# Fitting a nanobody to the C-terminal domain of an AMP-binding enzyme

A site that mixes charged side chains, exposed hydrocarbon and strand backbone poses a problem of compensation. Covering nonpolar surface releases water favorably, but each polar group that loses its water needs a new partner. The target here, an AMP-binding enzyme C-terminal domain-containing protein from Pentapetalae, presents such a mixture across loops, strands and a helix. Nothing here has been assayed: the structures and all effects on binding are a model's predictions.

Target sequence: MMMCGSEKEVESVLYWNPAVNEAAVVAKPDKFYGVTPCAFVCLKSAGLDCSVPSEDIMEFCKERLPHFLAPKTVVFTEALPKTSTVQKFVLREIAMSVG

Starting nanobody (VHH): QVQLVESGGGLVQAGGSLRLSCAVSGRISSTYSAGWFRQAPGKEREFVATIRSSSGSTLYADSVKGRFTISRDTAKNMVFLQMNSLKIEDTALYYCAVPQYITINGVRIAPPNPYWGQGTQVTVSS

Structure prediction before any mutation:
Amino acid sequence: MMMCGSEKEVESVLYWNPAVNEAAVVAKPDKFYGVTPCAFVCLKSAGLDCSVPSEDIMEFCKERLPHFLAPKTVVFTEALPKTSTVQKFVLREIAMSVG
Amino acid sequence: QVQLVESGGGLVQAGGSLRLSCAVSGRISSTYSAGWFRQAPGKEREFVATIRSSSGSTLYADSVKGRFTISRDTAKNMVFLQMNSLKIEDTALYYCAVPQYITINGVRIAPPNPYWGQGTQVTVSS
Repeated sequence: MMMCGSEKEVESVLYWNPAVNEAAVVAKPDKFYGVTPCAFVCLKSAGLDCSVPSEDIMEFCKERLPHFLAPKTVVFTEALPKTSTVQKFVLREIAMSVG
Repeated sequence: QVQLVESGGGLVQAGGSLRLSCAVSGRISSTYSAGWFRQAPGKEREFVATIRSSSGSTLYADSVKGRFTISRDTAKNMVFLQMNSLKIEDTALYYCAVPQYITINGVRIAPPNPYWGQGTQVTVSS
């Protein structure tokens, strides 16, 4: 399992991206790597600006993080599920259902 | 299916104003993010403005900041673009757009390929 500190390290890098409104990172099970980072990203454009594809977010992270921490999966969302904090258990379930 | 119909385009002198409307219909939730884009002849479609469903916060292209205002009337399912101090460079076909949401476990996923309208032409003359 990816440690909580690793998720926060990836999240802090994502927040440097000027197109990102909010982000949360969870561990996604992977047959080859055990787990990989899965980033849920709310873009400032709400996903309407098609000039920011998921590969741009992945590459942004690859340039700024050790390779194994760069997300293998990026999912754009309208908003993150929150009460007082982001509800990562919801995001982990979604990460398992996306291929 | 979601349908978007833009109106309010036309010919206007530089320095003038126009208000574009986008009627949103079909199978869509009561809340949605919306945007305006434009395409001049021989150029790629470019971002103009968005308004977020969750917060109502707005985002504008640098070229239109201070001159254009995006807004919406959720009761009437309308999205608007107020365009003031129009310039010749604003001449373009204007499109409204709404995300094609997919909902998983109560979270709305916003894929990069939104619904588009057919556009309304804005022509600014000197």

Numbering runs sequentially along each chain and follows no antibody scheme. At the start, binder Ser33, Ser53 and Tyr101 hydrogen-bond to target Glu78. The binder's CDR3 loop pairs with the backbone of target Phe76 and Glu78 and reaches helix residue Ile94, while binder Phe37, Thr50, Pro99 and Pro114 surround target Leu48. Each step modifies the incumbent, the best design so far, and is judged against it.

## Step 1: S33V and Y101G

Together, S33V in CDR1 and Y101G in CDR3 are predicted to destabilize the complex severely. Both remove hydroxyl groups from residues that bond to target Glu78, and glycine also gives up the ring lying against it. The variant cannot be placed reliably, so blaming these losses is an inference. The starting design remains the incumbent.

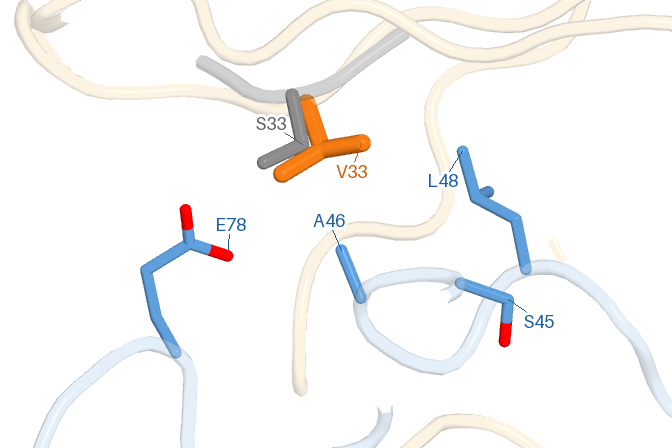
S33V laid onto the earlier pose, with the old side chain gray, the new one orange, and target Ser45, Ala46, Leu48 and Glu78 blue. These views use one predicted model apiece and draw its polar contacts as dashes; the text follows the consensus of the predictions, so the two can differ.

## Step 2: I104Y and V107M

With I104Y and V107M in CDR3, predicted affinity decreases sharply. Binder Ile104 and Val107 both rest on target Ile94, and Val107 also meets Thr77 and Pro81. Larger side chains may not fit here, although no dependable structure emerges to show it. Neither is kept.

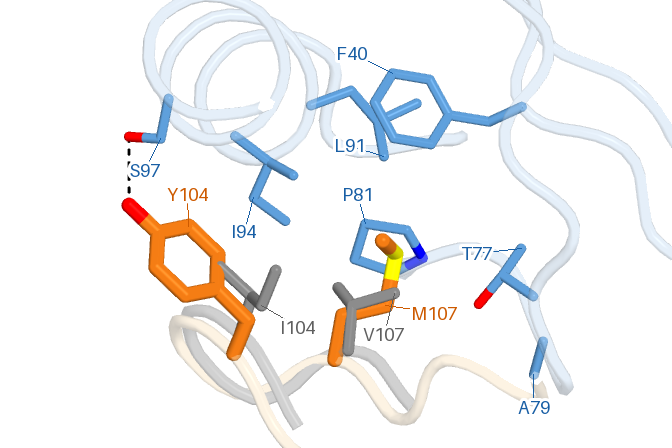
I104Y and V107M near target Thr77, Pro81, Ile94 and Ser97.

## Step 3: G35D

The predicted effect of G35D in CDR1 is strongly negative. Binder Gly35 only grazes target Leu48, and the variant's binding geometry is uncertain. Aspartate plausibly forces bulk and charge into a nonpolar space, so glycine stays.

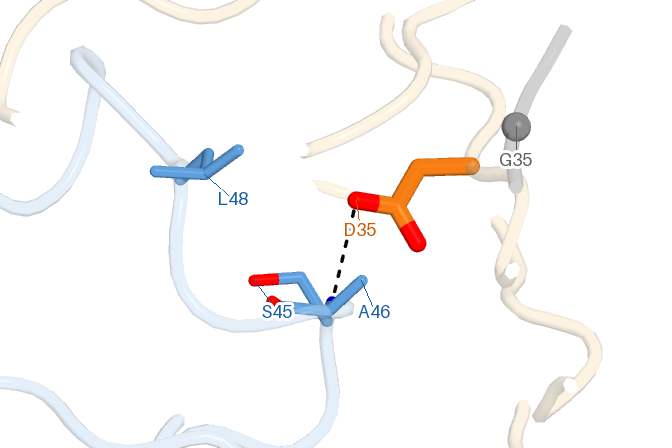
G35D beside target Ser45, Ala46 and Leu48.

## Step 4: S55D and S57T

The CDR2 pair S55D and S57T is expected to enhance affinity. Neither position holds a lasting contact with the target, before or after. Nearby, binder Arg52 trades its hydrogen bonds to the backbone of target Leu43 and Glu78 for bonding to Asn21. An indirect effect on the loop is possible, but the contacts do not clearly explain the gain. This variant becomes the incumbent.

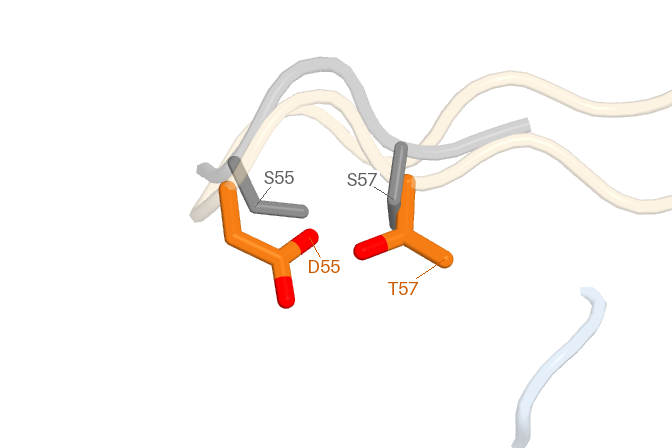
S55D and S57T, with no target residue close enough to draw.

## Step 5: N105L

Predicted affinity increases with N105L in CDR3. Asparagine lies against target Ile94, whereas leucine covers both Ile94 and Glu93. A hydrocarbon of similar size probably suits the isoleucine and the glutamate's methylene groups better than an amide does. Leu105 is carried forward.

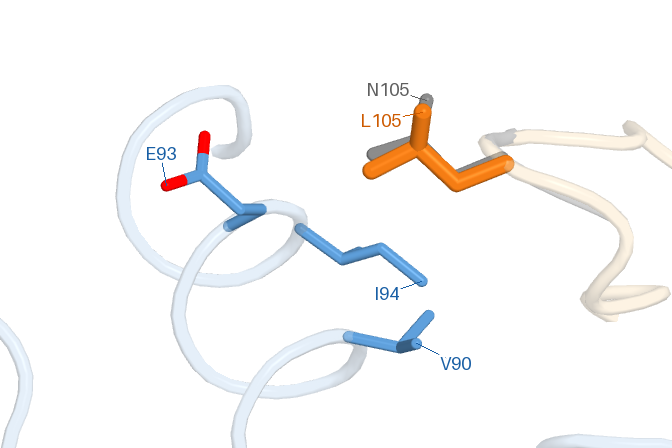
N105L against target Val90, Glu93 and Ile94.

## Step 6: I104W and L105Y

Introducing I104W and L105Y into CDR3 is expected to reduce affinity greatly. Tryptophan keeps the contact with target Ile94 and adds target Val98, while tyrosine meets Glu93 and Ile94 as leucine does. Lost contacts therefore cannot explain the result, and the rigid rings may simply fit the helix poorly. The incumbent stands.

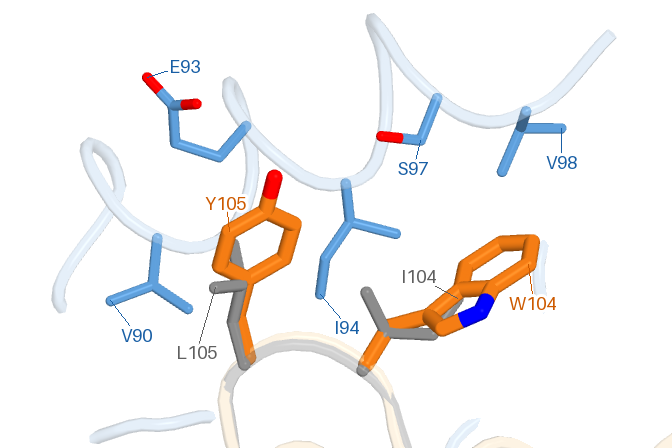
I104W and L105Y along target Glu93, Ile94, Ser97 and Val98.

## Step 7: I102R and I109V

The CDR3 substitutions I102R and I109V have a large negative predicted effect. Binder position 102 stays out of regular contact, and valine at 109 still touches target Val75. The contacts leave the cause open, though a shorter side chain or a new charge could unsettle the loop. Both isoleucines stay.

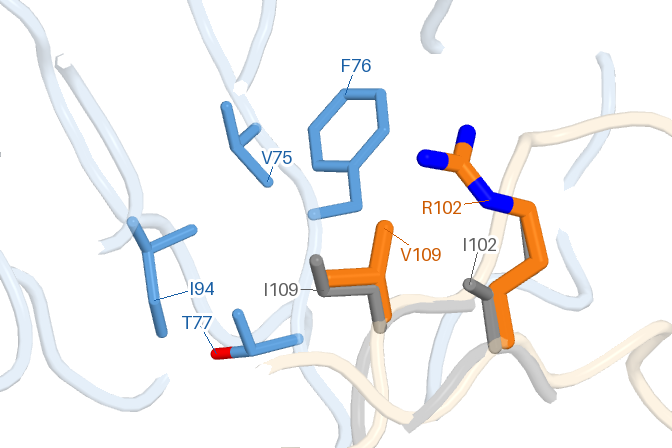
I102R and I109V, with target Val75, Phe76, Thr77 and Ile94.

## Step 8: S53K and R108K

Combining S53K in CDR2 with R108K in CDR3 is predicted to destabilize the complex greatly. Lys108 preserves arginine's backbone bond and packing with target Glu78. Lys53 replaces serine's hydrogen bond with a salt bridge to that glutamate, but binder Ser33 and Tyr101 lose their bonds to it. The ion pair seems a poor exchange for the network, and the variant is dropped.

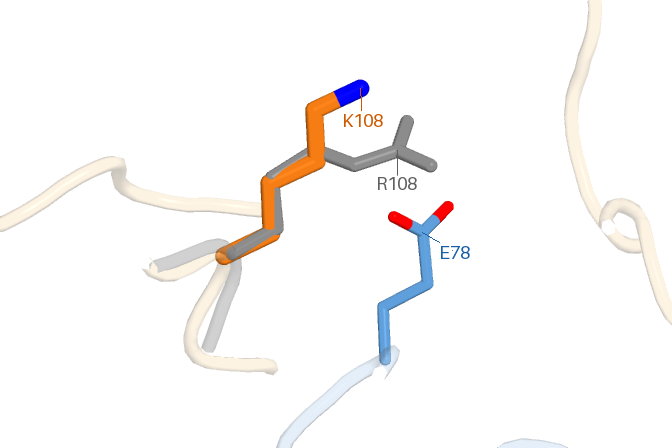
R108K beside target Glu78.

## Step 9: G35P and R108S

Predicted affinity decreases steeply with G35P in CDR1 and R108S in CDR3. No trustworthy arrangement of the complex results. Proline could distort the binder backbone near target Leu48, and serine offers less surface than arginine to target Glu78. These effects cannot be separated, and neither substitution is retained.

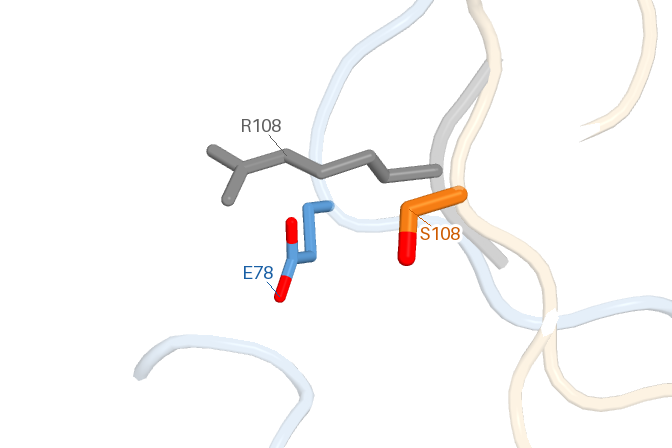
R108S near target Glu78.

## Step 10: S53Y

On its own, S53Y in CDR2 is expected to reduce affinity substantially. Tyrosine leans on target Glu78 but loses serine's hydrogen bond, presumably because its hydroxyl sits too far from the backbone. Together with the lysine variant, this suggests that the position needs a short donor. Ser53 remains.

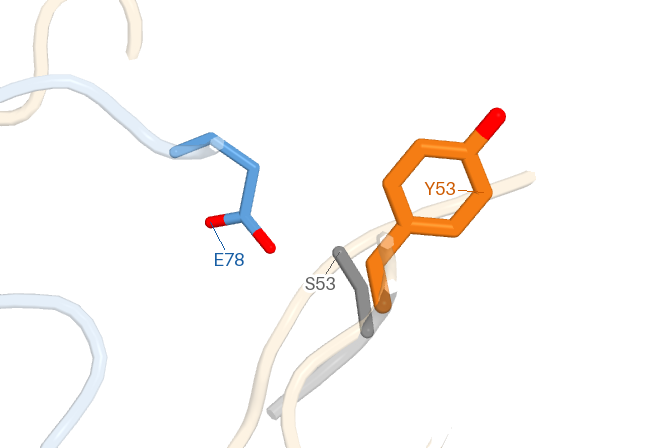
S53Y next to target Glu78.

## Step 11: S33Y and P99I

For S33Y in CDR1 with P99I in CDR3, the predicted effect is strongly negative. Tyr33 still bonds to target Glu78 and now touches Ala46, but Ile99 gives up proline's contact with target Leu48 and merely brushes Gly47. The binder shifts, perhaps to accommodate the bulk. It gains framework contacts, while its Arg52 leaves target Asn21. The incumbent is unchanged.

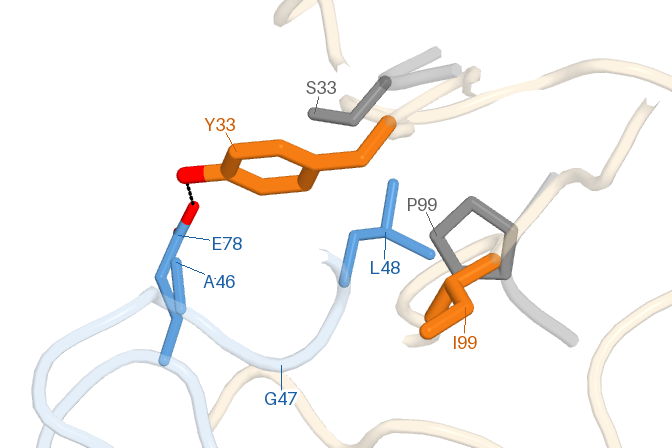
S33Y and P99I near target Ala46, Gly47, Leu48 and Glu78, with the old binder laid onto the new pose.

## Step 12: A34I and T50F

A34I in CDR1 and T50F in CDR2 are predicted to destabilize the complex severely. Ile34 loses alanine's faint contact with target Leu48. Phe50 adds target Ala46 to threonine's contacts with Ser45 and Leu48, yet binder Ser33 and Arg52 lose their bonds to target Glu78 and Asn21, respectively. Added bulk may displace these polar neighbors, and the pair is discarded.

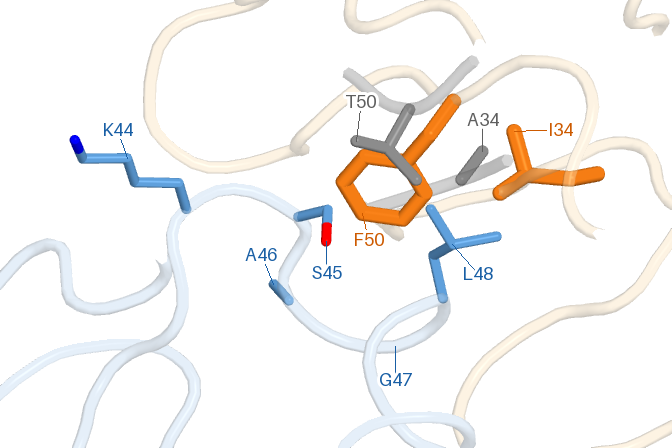
A34I and T50F by the target loop from Lys44 to Leu48.

## Step 13: S54Y and Y101K

A large decrease in predicted affinity follows S54Y in CDR2 and Y101K in CDR3. In the incumbent, Ser54 skims target Glu78, while Tyr101 bonds to it and covers it. Lysine has a complementary charge but may not reproduce that geometry, although the variant's placement is too uncertain to tell. Neither is adopted.

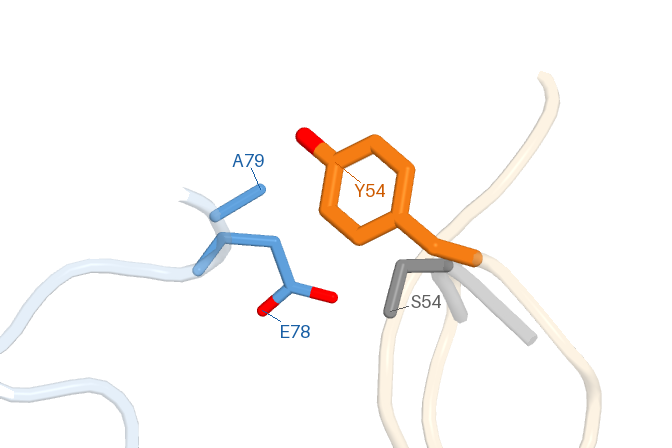
S54Y laid onto the earlier pose, near target Glu78 and Ala79.

## Step 14: S33D

The single CDR1 substitution S33D is expected to reduce affinity sharply. Aspartate touches target Ala46 and puts a negative charge beside Glu78, where serine offers a hydrogen bond. Binder Tyr101 also loses its bond to Glu78. Repulsion is the likely cause, and a new salt bridge from binder Arg108 does not compensate. Ser33 stays.

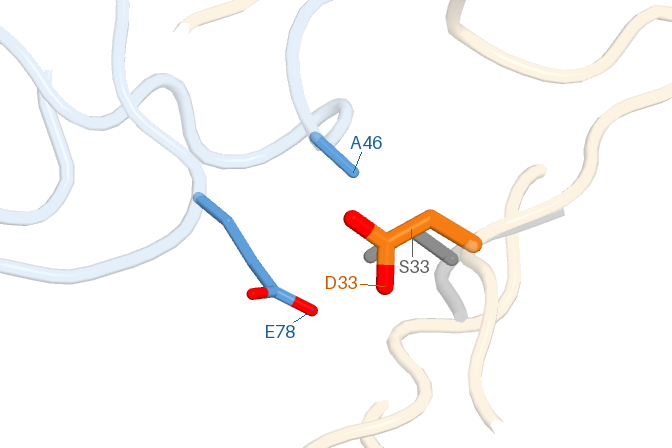
S33D beside target Ala46 and Glu78.

## Step 15: S33A and V98I

The predicted effect of S33A in CDR1 with V98I in CDR3 is negative. Binder residue 98 remains at the fringe of target Leu48. Alanine's side chain cannot bond to target Glu78, and the bond from binder Tyr101 disappears too. The penalty is milder than in the other position 33 variants, perhaps because alanine adds neither bulk nor charge. The incumbent holds.

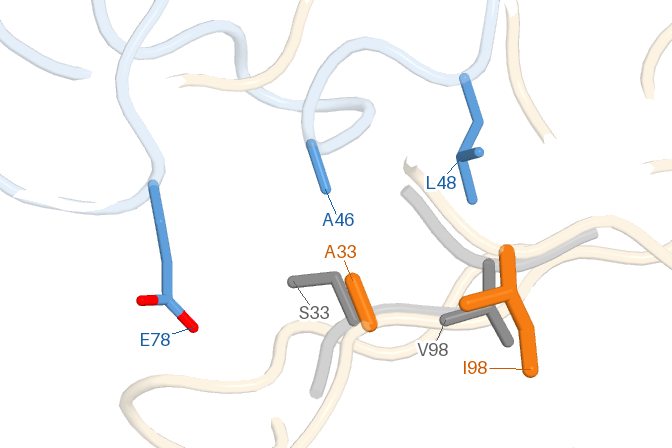
S33A and V98I, with target Ala46, Leu48 and Glu78.

## Step 16: V98A and A110I

Together, V98A and A110I in CDR3 are predicted to stabilize the complex. Binder Ala98, like valine, hardly reaches target Leu48. Ile110 keeps alanine's backbone bond to target Phe76 and adds packing against Ala46, Phe76, Thr77 and Glu78. Binder Ser54 gains a backbone hydrogen bond to Glu78, and binder Arg52 settles against target Lys44 and Ala46. Filling space at position 110 is a plausible explanation, though neither substitution is tested alone. Both enter the incumbent.

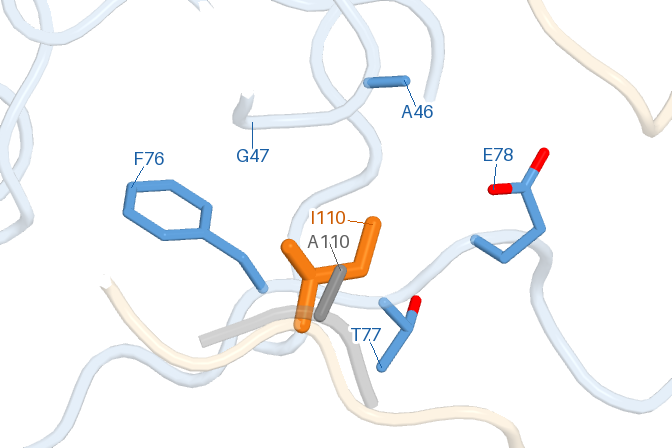
A110I among target Ala46, Phe76, Thr77 and Glu78.

## Step 17: R108Y and I110A

Predicted affinity decreases greatly when R108Y accompanies I110A in CDR3. The backbone bonds to target Glu78 and Phe76 survive, but the packing supplied by arginine and isoleucine is gone. Backbone pairing alone thus appears to be worth less than pairing supported by side chains. Arg108 and Ile110 are retained.

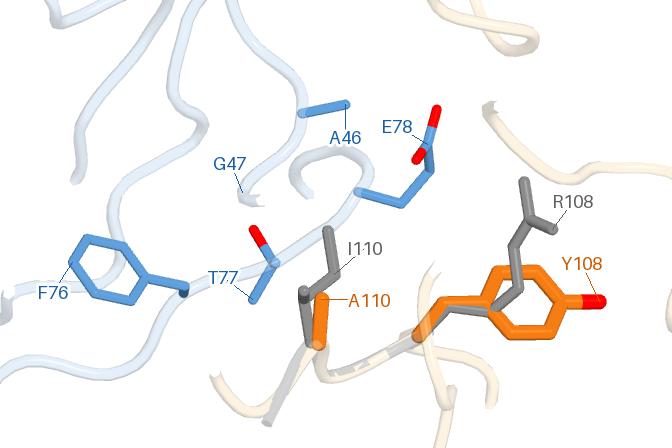
R108Y and I110A near target Ala46, Phe76, Thr77 and Glu78.

## Step 18: S54Y and P99Y

S54Y in CDR2 and P99Y in CDR3 have a strongly negative predicted effect. Tyr54 still bonds to target Glu78, but Tyr99 lies on target Cys50 instead of Leu48, and binder Arg52 loses Asn21 and Lys44. As in step 11, replacing proline may spoil the fit around the target leucine. The variant is set aside.

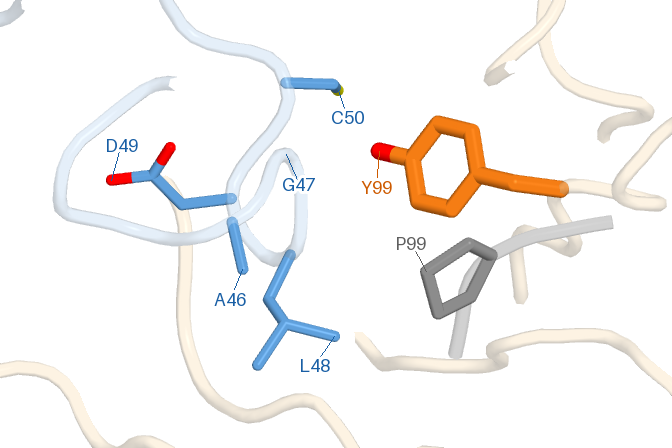
P99Y by the target segment from Ala46 to Cys50.

## Step 19: L59H

With L59H in CDR2, predicted affinity is essentially unchanged. Histidine covers target Lys44 and Ser45 as leucine does, although binder Arg52 and Ile110 lose contact with target Lys44 and Ala46, respectively. This polar patch seems to accept either side chain, and the incumbent keeps leucine.

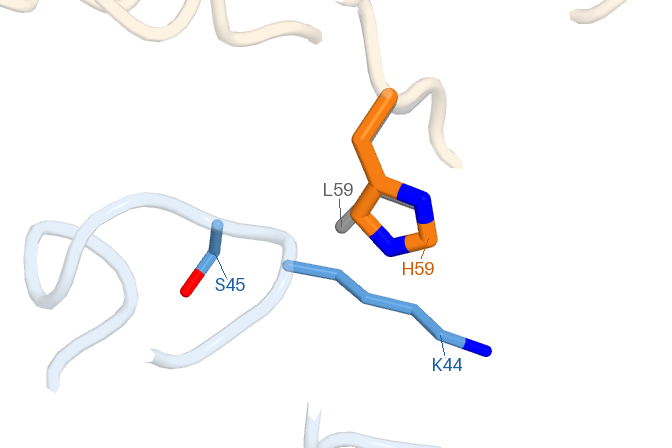
L59H against target Lys44 and Ser45.

## The resulting design

The best design is that of step 16, which carries S55D, S57T, V98A, N105L and A110I. Its interface is modelled with confidence, and its predicted affinity is far above that of the start.

Final sequence: QVQLVESGGGLVQAGGSLRLSCAVSGRISSTYSAGWFRQAPGKEREFVATIRSSDGTTLYADSVKGRFTISRDTAKNMVFLQMNSLKIEDTALYYCAAPQYITILGVRIIPPNPYWGQGTQVTVSS

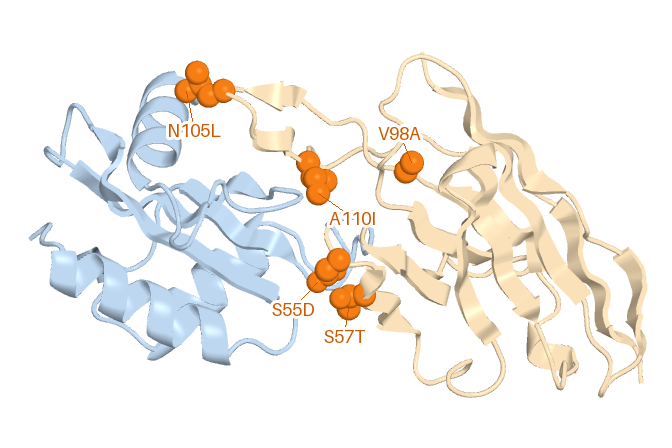
The final complex, with the target pale blue, the binder pale orange and the side chains that differ from the start as orange spheres.

## What this target wants from a binder

Around target Glu78, the predictions favor neutral hydrogen-bond donors: small serines at binder positions 33 and 53, and tyrosine at 101. Around target Leu48, they favor the existing enclosure of binder Phe37, Thr50, Pro99 and Pro114, with glycine at 35. Binder Arg52 links target Asn21 to the same loop, and position 59 accepts leucine or histidine.

Along the target's strand and helix, the favored CDR3 pairs its backbone through Arg108 and Ile110 and presents branched aliphatic side chains at 104, 105, 107, 109 and 110. Leu105 is the only gain isolated by a single substitution, so preferences drawn from pairs are less certain.

The predictions argue against aspartate at 33 or 35, bulky residues at 33, 50, 53 or 99, and aromatic rings facing the helix. An added contact or salt bridge is not expected to help when it costs the hydrogen bonds around target Glu78.